The target is cellulose synthase operon protein C from Enterobacterales, possibly just one domain of it.

Target sequence: MKRAIKMNSRATRRLSTFCLSGALTLGAFGDALAASNDAALQALFAQANYWHEKSHDELAMESLQKVLLVDANNTQALYLMALWAQQGGDLQAAAQWRARLAKTSPNSASLQELDNAKKMTQVPQGQLSLARQQARSGNVPAALATWRSMFNGNVPPSGLAAEYYMTMASDKALYAQAIGELRQYVAQHPQENAPRVALGKALTWREDTRREGIAMLEPMASGSKDADSGLRQALLWLGPQSGDQQFYDTWMQRHPQDTEVQNYYRQRLSARRAGRVCQPQQRQYHRREAAV

Starting binder sequence: MSREERRLYRLMDRLAREASRRPPYIGYQFLALEDYVEDMLEDGAPFREVARAMEEDLRGSDDPEVRSFLEEVIRALREGE

A model of the two together, with the target as the first chain:
Amino acid sequence: MKRAIKMNSRATRRLSTFCLSGALTLGAFGDALAASNDAALQALFAQANYWHEKSHDELAMESLQKVLLVDANNTQALYLMALWAQQGGDLQAAAQWRARLAKTSPNSASLQELDNAKKMTQVPQGQLSLARQQARSGNVPAALATWRSMFNGNVPPSGLAAEYYMTMASDKALYAQAIGELRQYVAQHPQENAPRVALGKALTWREDTRREGIAMLEPMASGSKDADSGLRQALLWLGPQSGDQQFYDTWMQRHPQDTEVQNYYRQRLSARRAGRVCQPQQRQYHRREAAV
Amino acid sequence: MSREERRLYRLMDRLAREASRRPPYIGYQFLALEDYVEDMLEDGAPFREVARAMEEDLRGSDDPEVRSFLEEVIRALREGE
Repeated sequence: MKRAIKMNSRATRRLSTFCLSGALTLGAFGDALAASNDAALQALFAQANYWHEKSHDELAMESLQKVLLVDANNTQALYLMALWAQQGGDLQAAAQWRARLAKTSPNSASLQELDNAKKMTQVPQGQLSLARQQARSGNVPAALATWRSMFNGNVPPSGLAAEYYMTMASDKALYAQAIGELRQYVAQHPQENAPRVALGKALTWREDTRREGIAMLEPMASGSKDADSGLRQALLWLGPQSGDQQFYDTWMQRHPQDTEVQNYYRQRLSARRAGRVCQPQQRQYHRREAAV
Repeated sequence: MSREERRLYRLMDRLAREASRRPPYIGYQFLALEDYVEDMLEDGAPFREVARAMEEDLRGSDDPEVRSFLEEVIRALREGE
């Protein structure tokens, strides 16, 4: 299965791209746009993003410097100057821009994102591969020790946090701790979708929290294939009661051709009354996901 | 779809069905195994090479449910070759 939380450059390269001829627009409206700084700044940010996506960071940073001429303490411009200098390997320039950002916006989400991005460039690939191998073998305490050794005993940066907590949640002895820590992480990082999906999925791995996990995954499923796949699997693990019909009705509204899930619900309710158990059918769900 | 893409699709479908029949509480190990296999095969590794890598993971595993799934992954890779 392909996941957004997986370290795959395909999944991490989706960026919005748009082209704007901001120089001509700004020149024509220089005095008129003094009354609408938000529109002028949006055009400059769009131009900066355009040049950055074309790998022309010199031009991208020129656009950001024009933002800083209008608003010297603009948090977003300082953040992007630091981030793109860091990505380009100019660590001295990145530190200087970071220092200005920290002075202007101490303890901001932008500083945290910048520091997390720096930590991601420092991930030792051999140790990451080892941690993932240990997890695949079911050696979760070893995998977590390897994860923590890469980050000086700290939780991994946001790009890897979901994987770390799901690894911890897969250990019977650590499940309760993993859920508790992951709830706190999600509460502190409400803008991050992958950890929220991870929390929902991990909740479905135990019977007593499975319905909470299903309810958490449902609103995310249309926007995340990972959430949708986890939701389907949870519906096929659920020992349904008559009060669960809405979960299956909601699923069928989004997946009207997935009669396997509907039949599973009906057969399990019938088997519960008669004392027999029917085996789930996964073939239809997996084939339909591949066809989409 | 190429012949190799069809083989990969059938393999991944088989592994997903096998995972769905196993205990939910270790579902992440199954997902991690499936992702690893898919990534290696998409990068062009032969099924036999991936199976040998999985044998190393099997030798390192103490959990009976993880071992049982690893054995099925290895069998599926060898039968798909």

Every structure and every verdict on binding here comes from a computed prediction, with nothing measured in the lab.

## Round 1: Y28M

The binder's Tyr28, in helix 2, rests against the target's Met166, Thr167, Ser170 and Trp205. Y28M swaps its aromatic ring for a flexible hydrophobic chain.

With Y28M in place, predicted affinity for the target worsens sharply. The model can no longer place the binder with confidence, so there are no new contacts to read. This patch probably needs a broad, rigid ring, and perhaps its hydroxyl, neither of which methionine offers. The starting design remains the parent, the best design so far and the basis for the next variant.

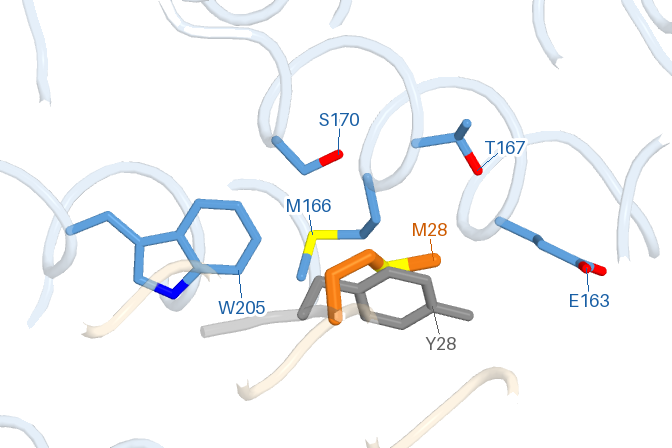
Y28M, with the old side chain in gray, the new one in orange, and target residues including Met166, Thr167, Ser170 and Trp205 in blue. The close-ups each come from a single predicted structure, whose polar contacts are dashed; the text follows the consensus of the predictions, so the two can differ.

## Round 2: P23D and A32V

The binder's Pro23, in the loop before helix 2, has no stable contact with the target. Ala32, within that helix, only grazes the target's Arg136.

Following P23D and A32V, predicted binding is greatly enhanced. Asp23 forms a salt bridge with the target's Lys172, and Val32 sits against Arg136. The binder repositions, gaining a backbone hydrogen bond from its Ser20 to the target's Trp237 and bringing its Tyr25 against the target's Ser170 and Tyr175. Binder residues Tyr28 and Val66 lose touch with target residues Thr167 and Gly138, respectively.

The charge pair, the larger hydrophobic side chain and the new seating could all contribute, and this round cannot separate them. Both mutations carry forward into the new parent.

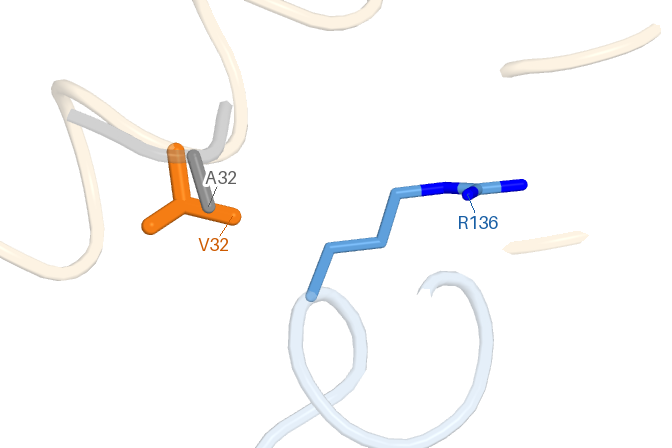
A32V beside the target's Arg136.

## Round 3: L31E

The binder's Leu31, in helix 2, lies against the target's Lys201 in the starting design but has no consistent partner in the parent.

On trying L31E, binding rises, according to the model. The pose adjusts, and Glu31 makes only glancing contact with Lys201. A negative charge near a lysine plausibly suits this spot better than an unengaged leucine, although no salt bridge appears. L31E joins the parent.

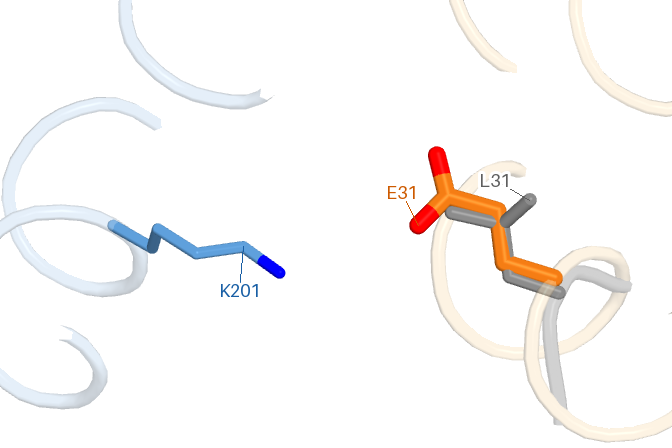
L31E with the target's Lys201.

## Round 4: D43Y and D63G

These mutations remove two negative charges from the binder. Asp43, in helix 2, forms a salt bridge with the target's Lys6, while Asp63, in a loop, brushes the target's Ser137 and Gly138.

With D43Y and D63G, computed affinity worsens. Neither new residue holds a contact with the target. As the binder shifts, its Gln29 loses hydrogen bonds to the backbone of the target's Ala135 and Arg136. Its Asp57 also trades a hydrogen bond with the target's Gln133 for a backbone one with Ser137. The missing salt bridge is a plausible cause, but so is a loop loosened by glycine. The parent stays.

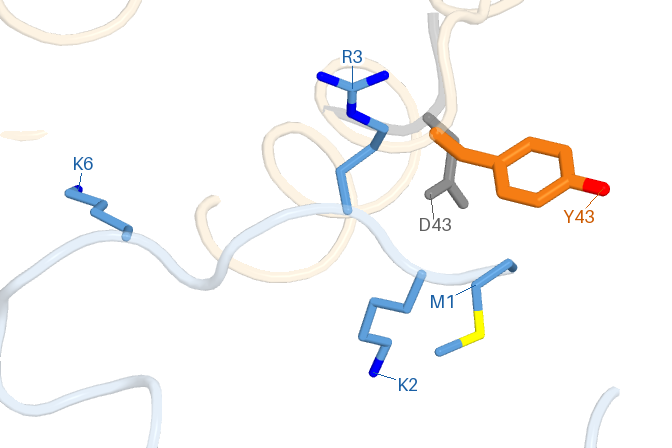
D43Y with the target's Met1, Lys2, Arg3 and Lys6.

## Round 5: D35F

The binder's Asp35, midway along helix 2, makes faint contact with the target's Arg10. D35F replaces this small acid with a large nonpolar ring.

Following D35F, modelled binding is reduced. Phe35 does find a partner in the target's Phe18, and the pose changes. Accommodating the ring may cost more than the aromatic contact returns, so a new contact alone is no guarantee of a gain. The mutation is dropped.

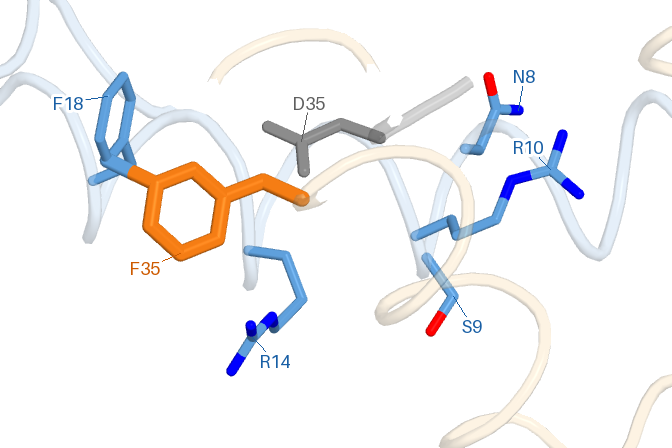
D35F among target residues including Arg10, Arg14 and Phe18.

## Round 6: D39N

One turn further along helix 2, the binder's Asp39 has no lasting contact with the target. D39N keeps its size and removes its charge.

When D39N is tried, binding holds about steady in the model. Asn39 nestles against the target's Ser9 and hydrogen bonds to it, and a shift brings the binder's Glu38 against the target's Lys6. These additions bring no clear benefit, and the parent keeps Asp39.

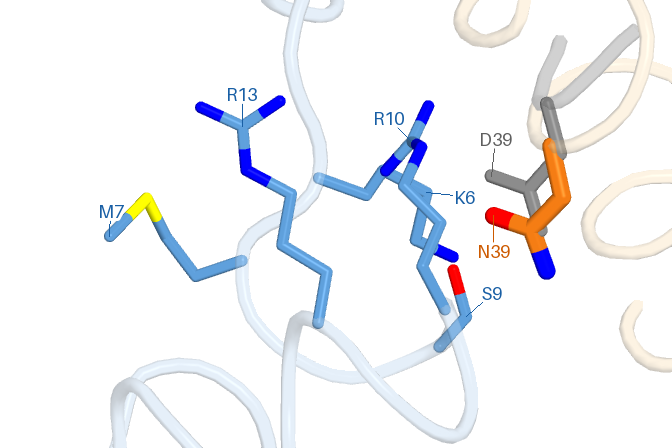
D39N with the target's Lys6, Met7, Ser9, Arg10 and Arg13.

## Round 7: D39Q

D39Q replaces the same unengaged binder residue, Asp39, with a longer neutral amide.

With D39Q, predicted affinity is roughly maintained. Gln39 finds no regular partner. In the altered pose, the binder's Glu34 meets the target's Lys2, and its Asp57 gains a backbone hydrogen bond to the target's Ser137. The charge at position 39 seems dispensable, but the parent is unchanged.

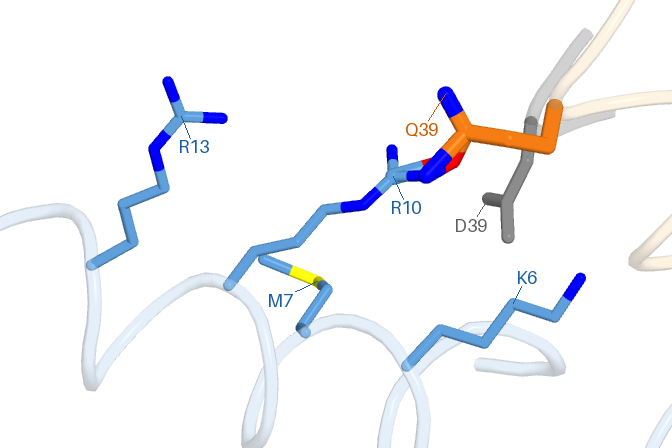
D39Q with the target's Lys6, Met7, Arg10 and Arg13.

## Round 8: D35A

D35A trims the binder's Asp35, which skims the target's Arg10, down to a methyl side chain.

Following D35A, computed binding is essentially unaltered. Ala35 lightly touches the target's Lys6, which gains a salt bridge with the binder's Glu42. Since alanine also removes the charge, the setback with D35F more likely comes from the bulky ring than from losing the acid. The parent keeps Asp35.

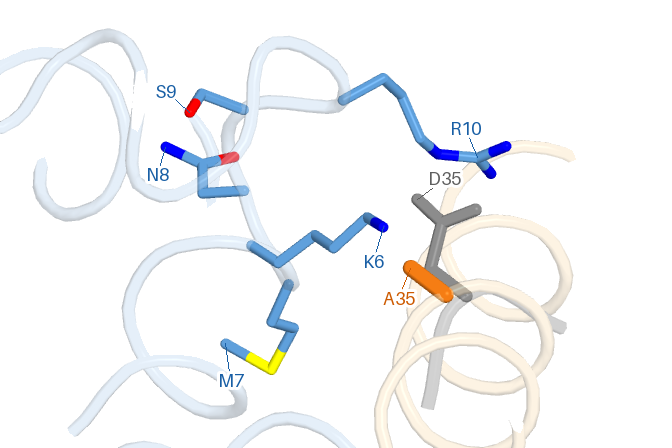
D35A alongside the target's stretch from Lys6 to Arg10.

## Round 9: Y25D

The binder's Tyr25, near the start of helix 2, lies against the target's Ser170, Lys172, Tyr175 and Trp205. Y25D puts a short, charged side chain in its place.

On trying Y25D, binding drops steeply, according to the model. Asp25 still touches Ser170 and Lys172 and forms a salt bridge with the target's Arg206, but the contacts with Tyr175 and Trp205 are gone. The pose moves, and the binder loses its hydrogen bonds from Gln29 to the target's Ala135 and Arg136 and from Tyr36 to Arg136.

The likely lesson is that the ring seats the binder against the target's aromatic residues, a job the salt bridge cannot take over. Tyr25 stays.

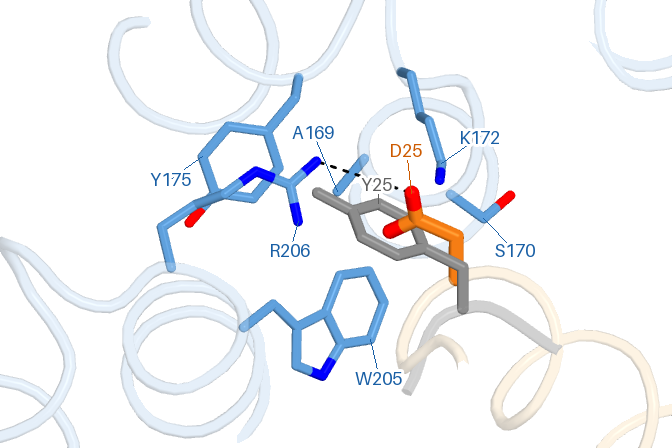
Y25D with target residues including Ser170, Lys172, Tyr175, Trp205 and Arg206.

## Round 10: Q29K and E34M

Both positions lie in the binder's helix 2. Gln29 hydrogen bonds to the backbone of the target's Ala135 and Arg136, while Glu34 has no persistent target contact.

With Q29K and E34M, expected affinity stays about level. Lys29 gives up those bonds and just reaches the target's Ser170, and Met34 remains unengaged. The binder shifts, and its Gly60 gains a backbone hydrogen bond to the target's Asn139. That may compensate, or Gln29's bonds may simply be worth little. Neither mutation is kept.

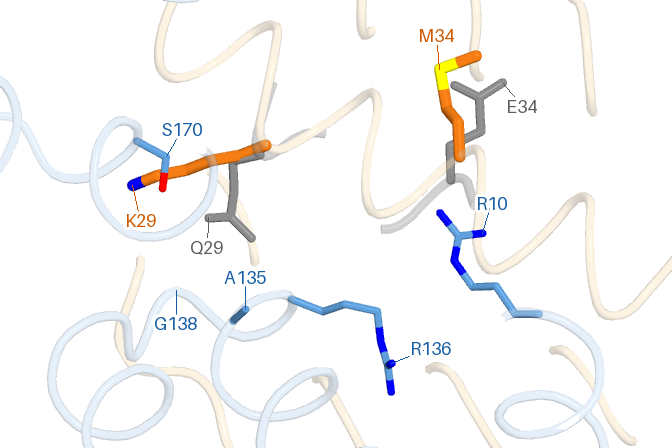
Q29K and E34M with target residues including Arg10, Ala135, Arg136 and Ser170.

## Round 11: E56R and S61Q

The binder's Glu56, in helix 3, grazes the target's Gln133. Ser61, in the following loop, tucks against the target's Ser137 and hydrogen bonds to its backbone.

Following E56R and S61Q, predicted binding is reduced. Arg56 has no stable partner, and Gln61 only brushes the target's Arg136 and Ser137. The shifted binder gains a hydrogen bond from Asp39 to the target's Ser9, but its Gln29, Tyr36 and Asp57 lose theirs to the target's Ala135, Arg136 and Gln133, respectively.

Glutamine may be too long for serine's close fit, and arginine may be unwelcome near the positive Arg136. Either could be responsible, and the parent takes neither.

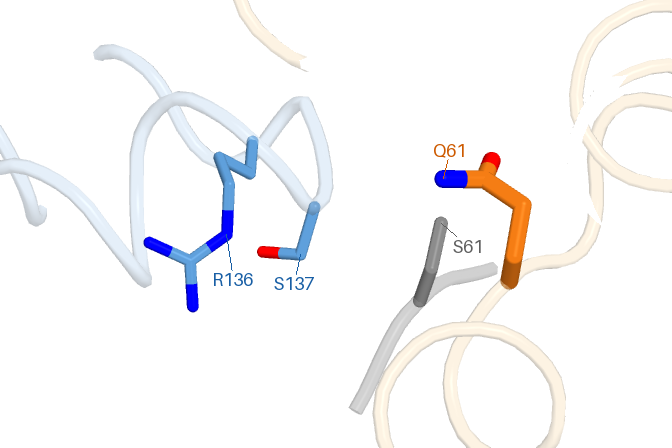
S61Q beside the target's Arg136 and Ser137.

## Round 12: E38D

The binder's Glu38, in helix 2, forms a salt bridge with the target's Arg10. E38D keeps the charge but shortens its reach by one carbon.

When E38D is tried, modelled binding holds about steady. The pose shifts and Asp38 makes no reliable target contact. The bridge therefore seems to contribute little, as is common for charge pairs that compete with water. Glu38 remains in the parent.

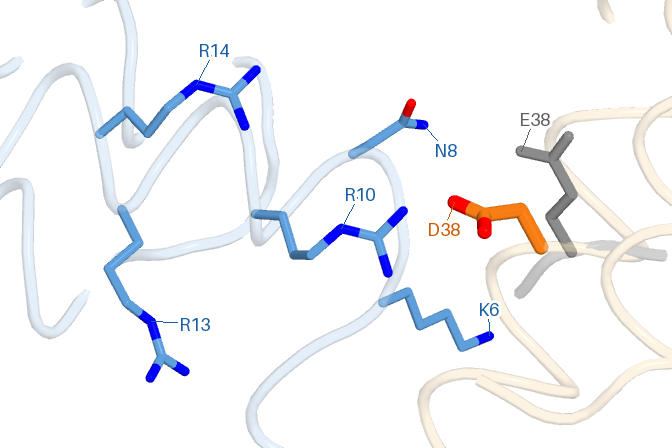
E38D with target residues including Lys6, Arg10, Arg13 and Arg14.

## Round 13: Y36L and D57M

Both binder residues engage the target's Arg136. Tyr36, in helix 2, lies against it and hydrogen bonds to it. Asp57, in helix 3, forms a salt bridge with it and a hydrogen bond with the target's Gln133.

With Y36L and D57M, predicted affinity worsens dramatically. No trustworthy arrangement of the complex emerges, so the new contacts are unknown. Taking both an aromatic partner and a countercharge from Arg136 probably undermines this part of the interface, though the effect cannot be assigned to either mutation alone. The parent stands.

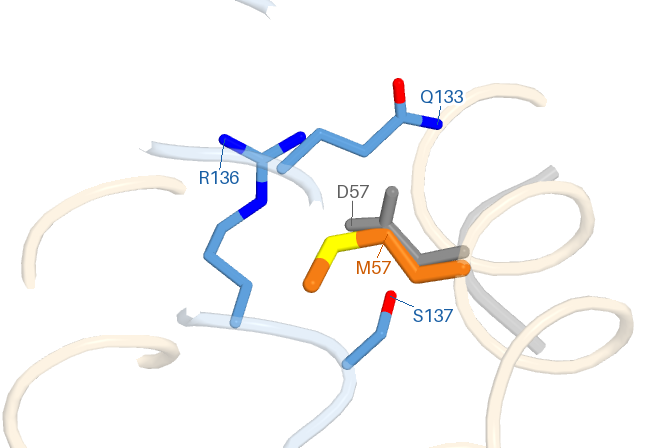
D57M, with the variant superimposed on the parent's pose, beside the target's Gln133, Arg136 and Ser137.

## Round 14: D57L and G60A

Here the binder's Asp57, partner to the target's Gln133 and Arg136, becomes leucine. Gly60, also in helix 3 and in faint contact with the target's Ser137, becomes alanine.

Following D57L and G60A, computed binding is largely unaltered. Leu57 rests against Gln133 and Arg136, and Ala60 still just grazes Ser137. The pose shifts, and the binder's Tyr36 loses its hydrogen bond to Arg136.

Packing may stand in for the lost polar bonds, perhaps helped by alanine's preference for helices. This tolerance hints that losing Tyr36's ring matters in round 13, although no variant tests that alone. Neither mutation carries forward.

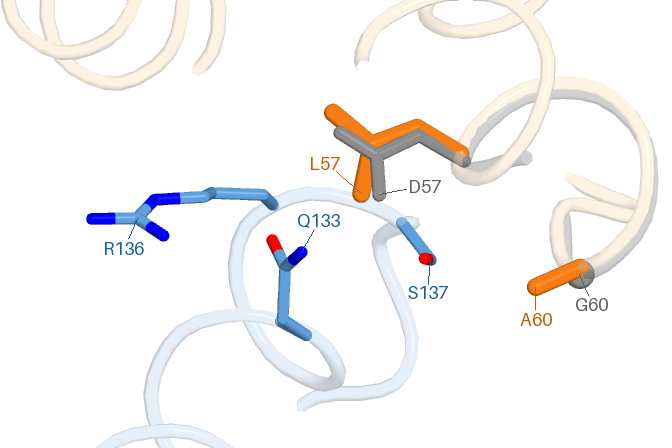
D57L and G60A with the target's Gln133, Arg136 and Ser137.

## Round 15: D39Y

D39Y puts a large aromatic side chain in place of the binder's Asp39, which has no settled target partner in the parent.

On trying D39Y, binding stays about the same, according to the model. The binder adjusts, and Tyr39 leans on the target's Lys6 and Met7. With asparagine, glutamine and tyrosine all faring much like aspartate, position 39 appears to have little influence. The parent is retained.

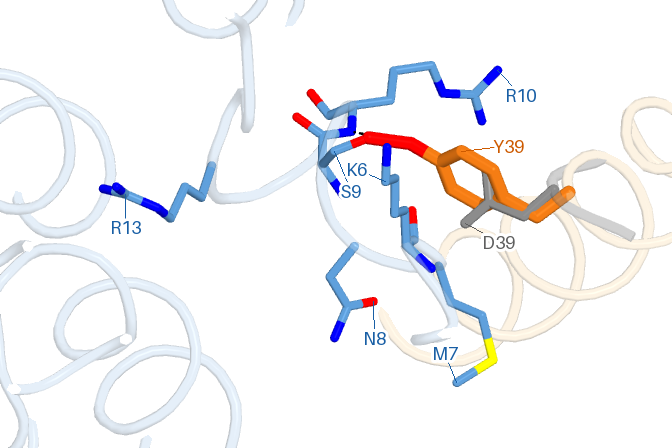
D39Y among target residues including Lys6, Met7, Ser9 and Arg10.

## The resulting design

The best design in the series is the parent from round 3, carrying P23D, L31E and A32V. It is predicted to bind far better than the starting design, and its interface is modelled with confidence.

Final binder sequence: MSREERRLYRLMDRLAREASRRDPYIGYQFEVLEDYVEDMLEDGAPFREVARAMEEDLRGSDDPEVRSFLEEVIRALREGE

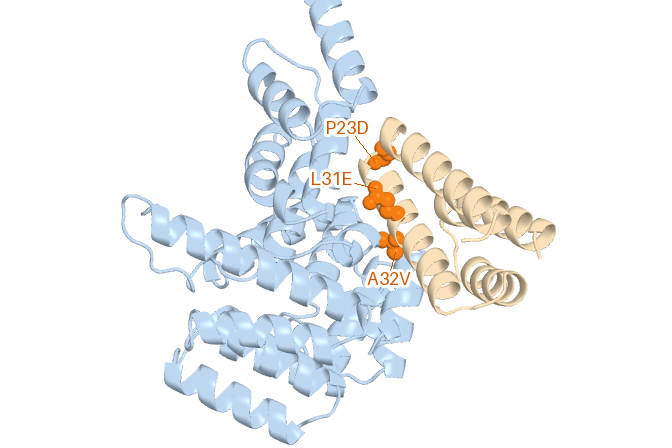
The whole final complex, with the target in pale blue, the binder in pale orange and the side chains that differ from the start as orange spheres.

## What this target wants

Above all, the predictions favor aromatic rings at the start of the binder's helix 2. Tyr25 and Tyr28, alongside Pro24, cover the target patch around Met166, Ser170, Tyr175, Trp205 and Trp237. Aspartate at 25 or methionine at 28 is enough on its own to cause a large predicted loss.

A second anchor appears to surround the target's Arg136 and Ser137. Here the predictions favor keeping the binder's aromatic Tyr36 and small, hydrogen-bonding Ser61, though the evidence comes from paired mutations. Position 57 accepts aspartate or, at least alongside G60A, leucine.

Acidic binder residues near target lysines also look useful: Glu31 near Lys201, Asp23 with Lys172 and Asp43 with Lys6. Only Glu31 is tested alone. Asp23 shares its gain with the compact, hydrophobic Val32, which lies against the target's Met7 in the final model.

The substitutions tried at binder positions 29, 34, 38 and 39 make little predicted difference, as does alanine at 35. The changes to avoid, according to the predictions, are removing the ring at 25 or 28, adding a bulky one at 35, and stripping the target's Arg136 of its aromatic and acidic partners together.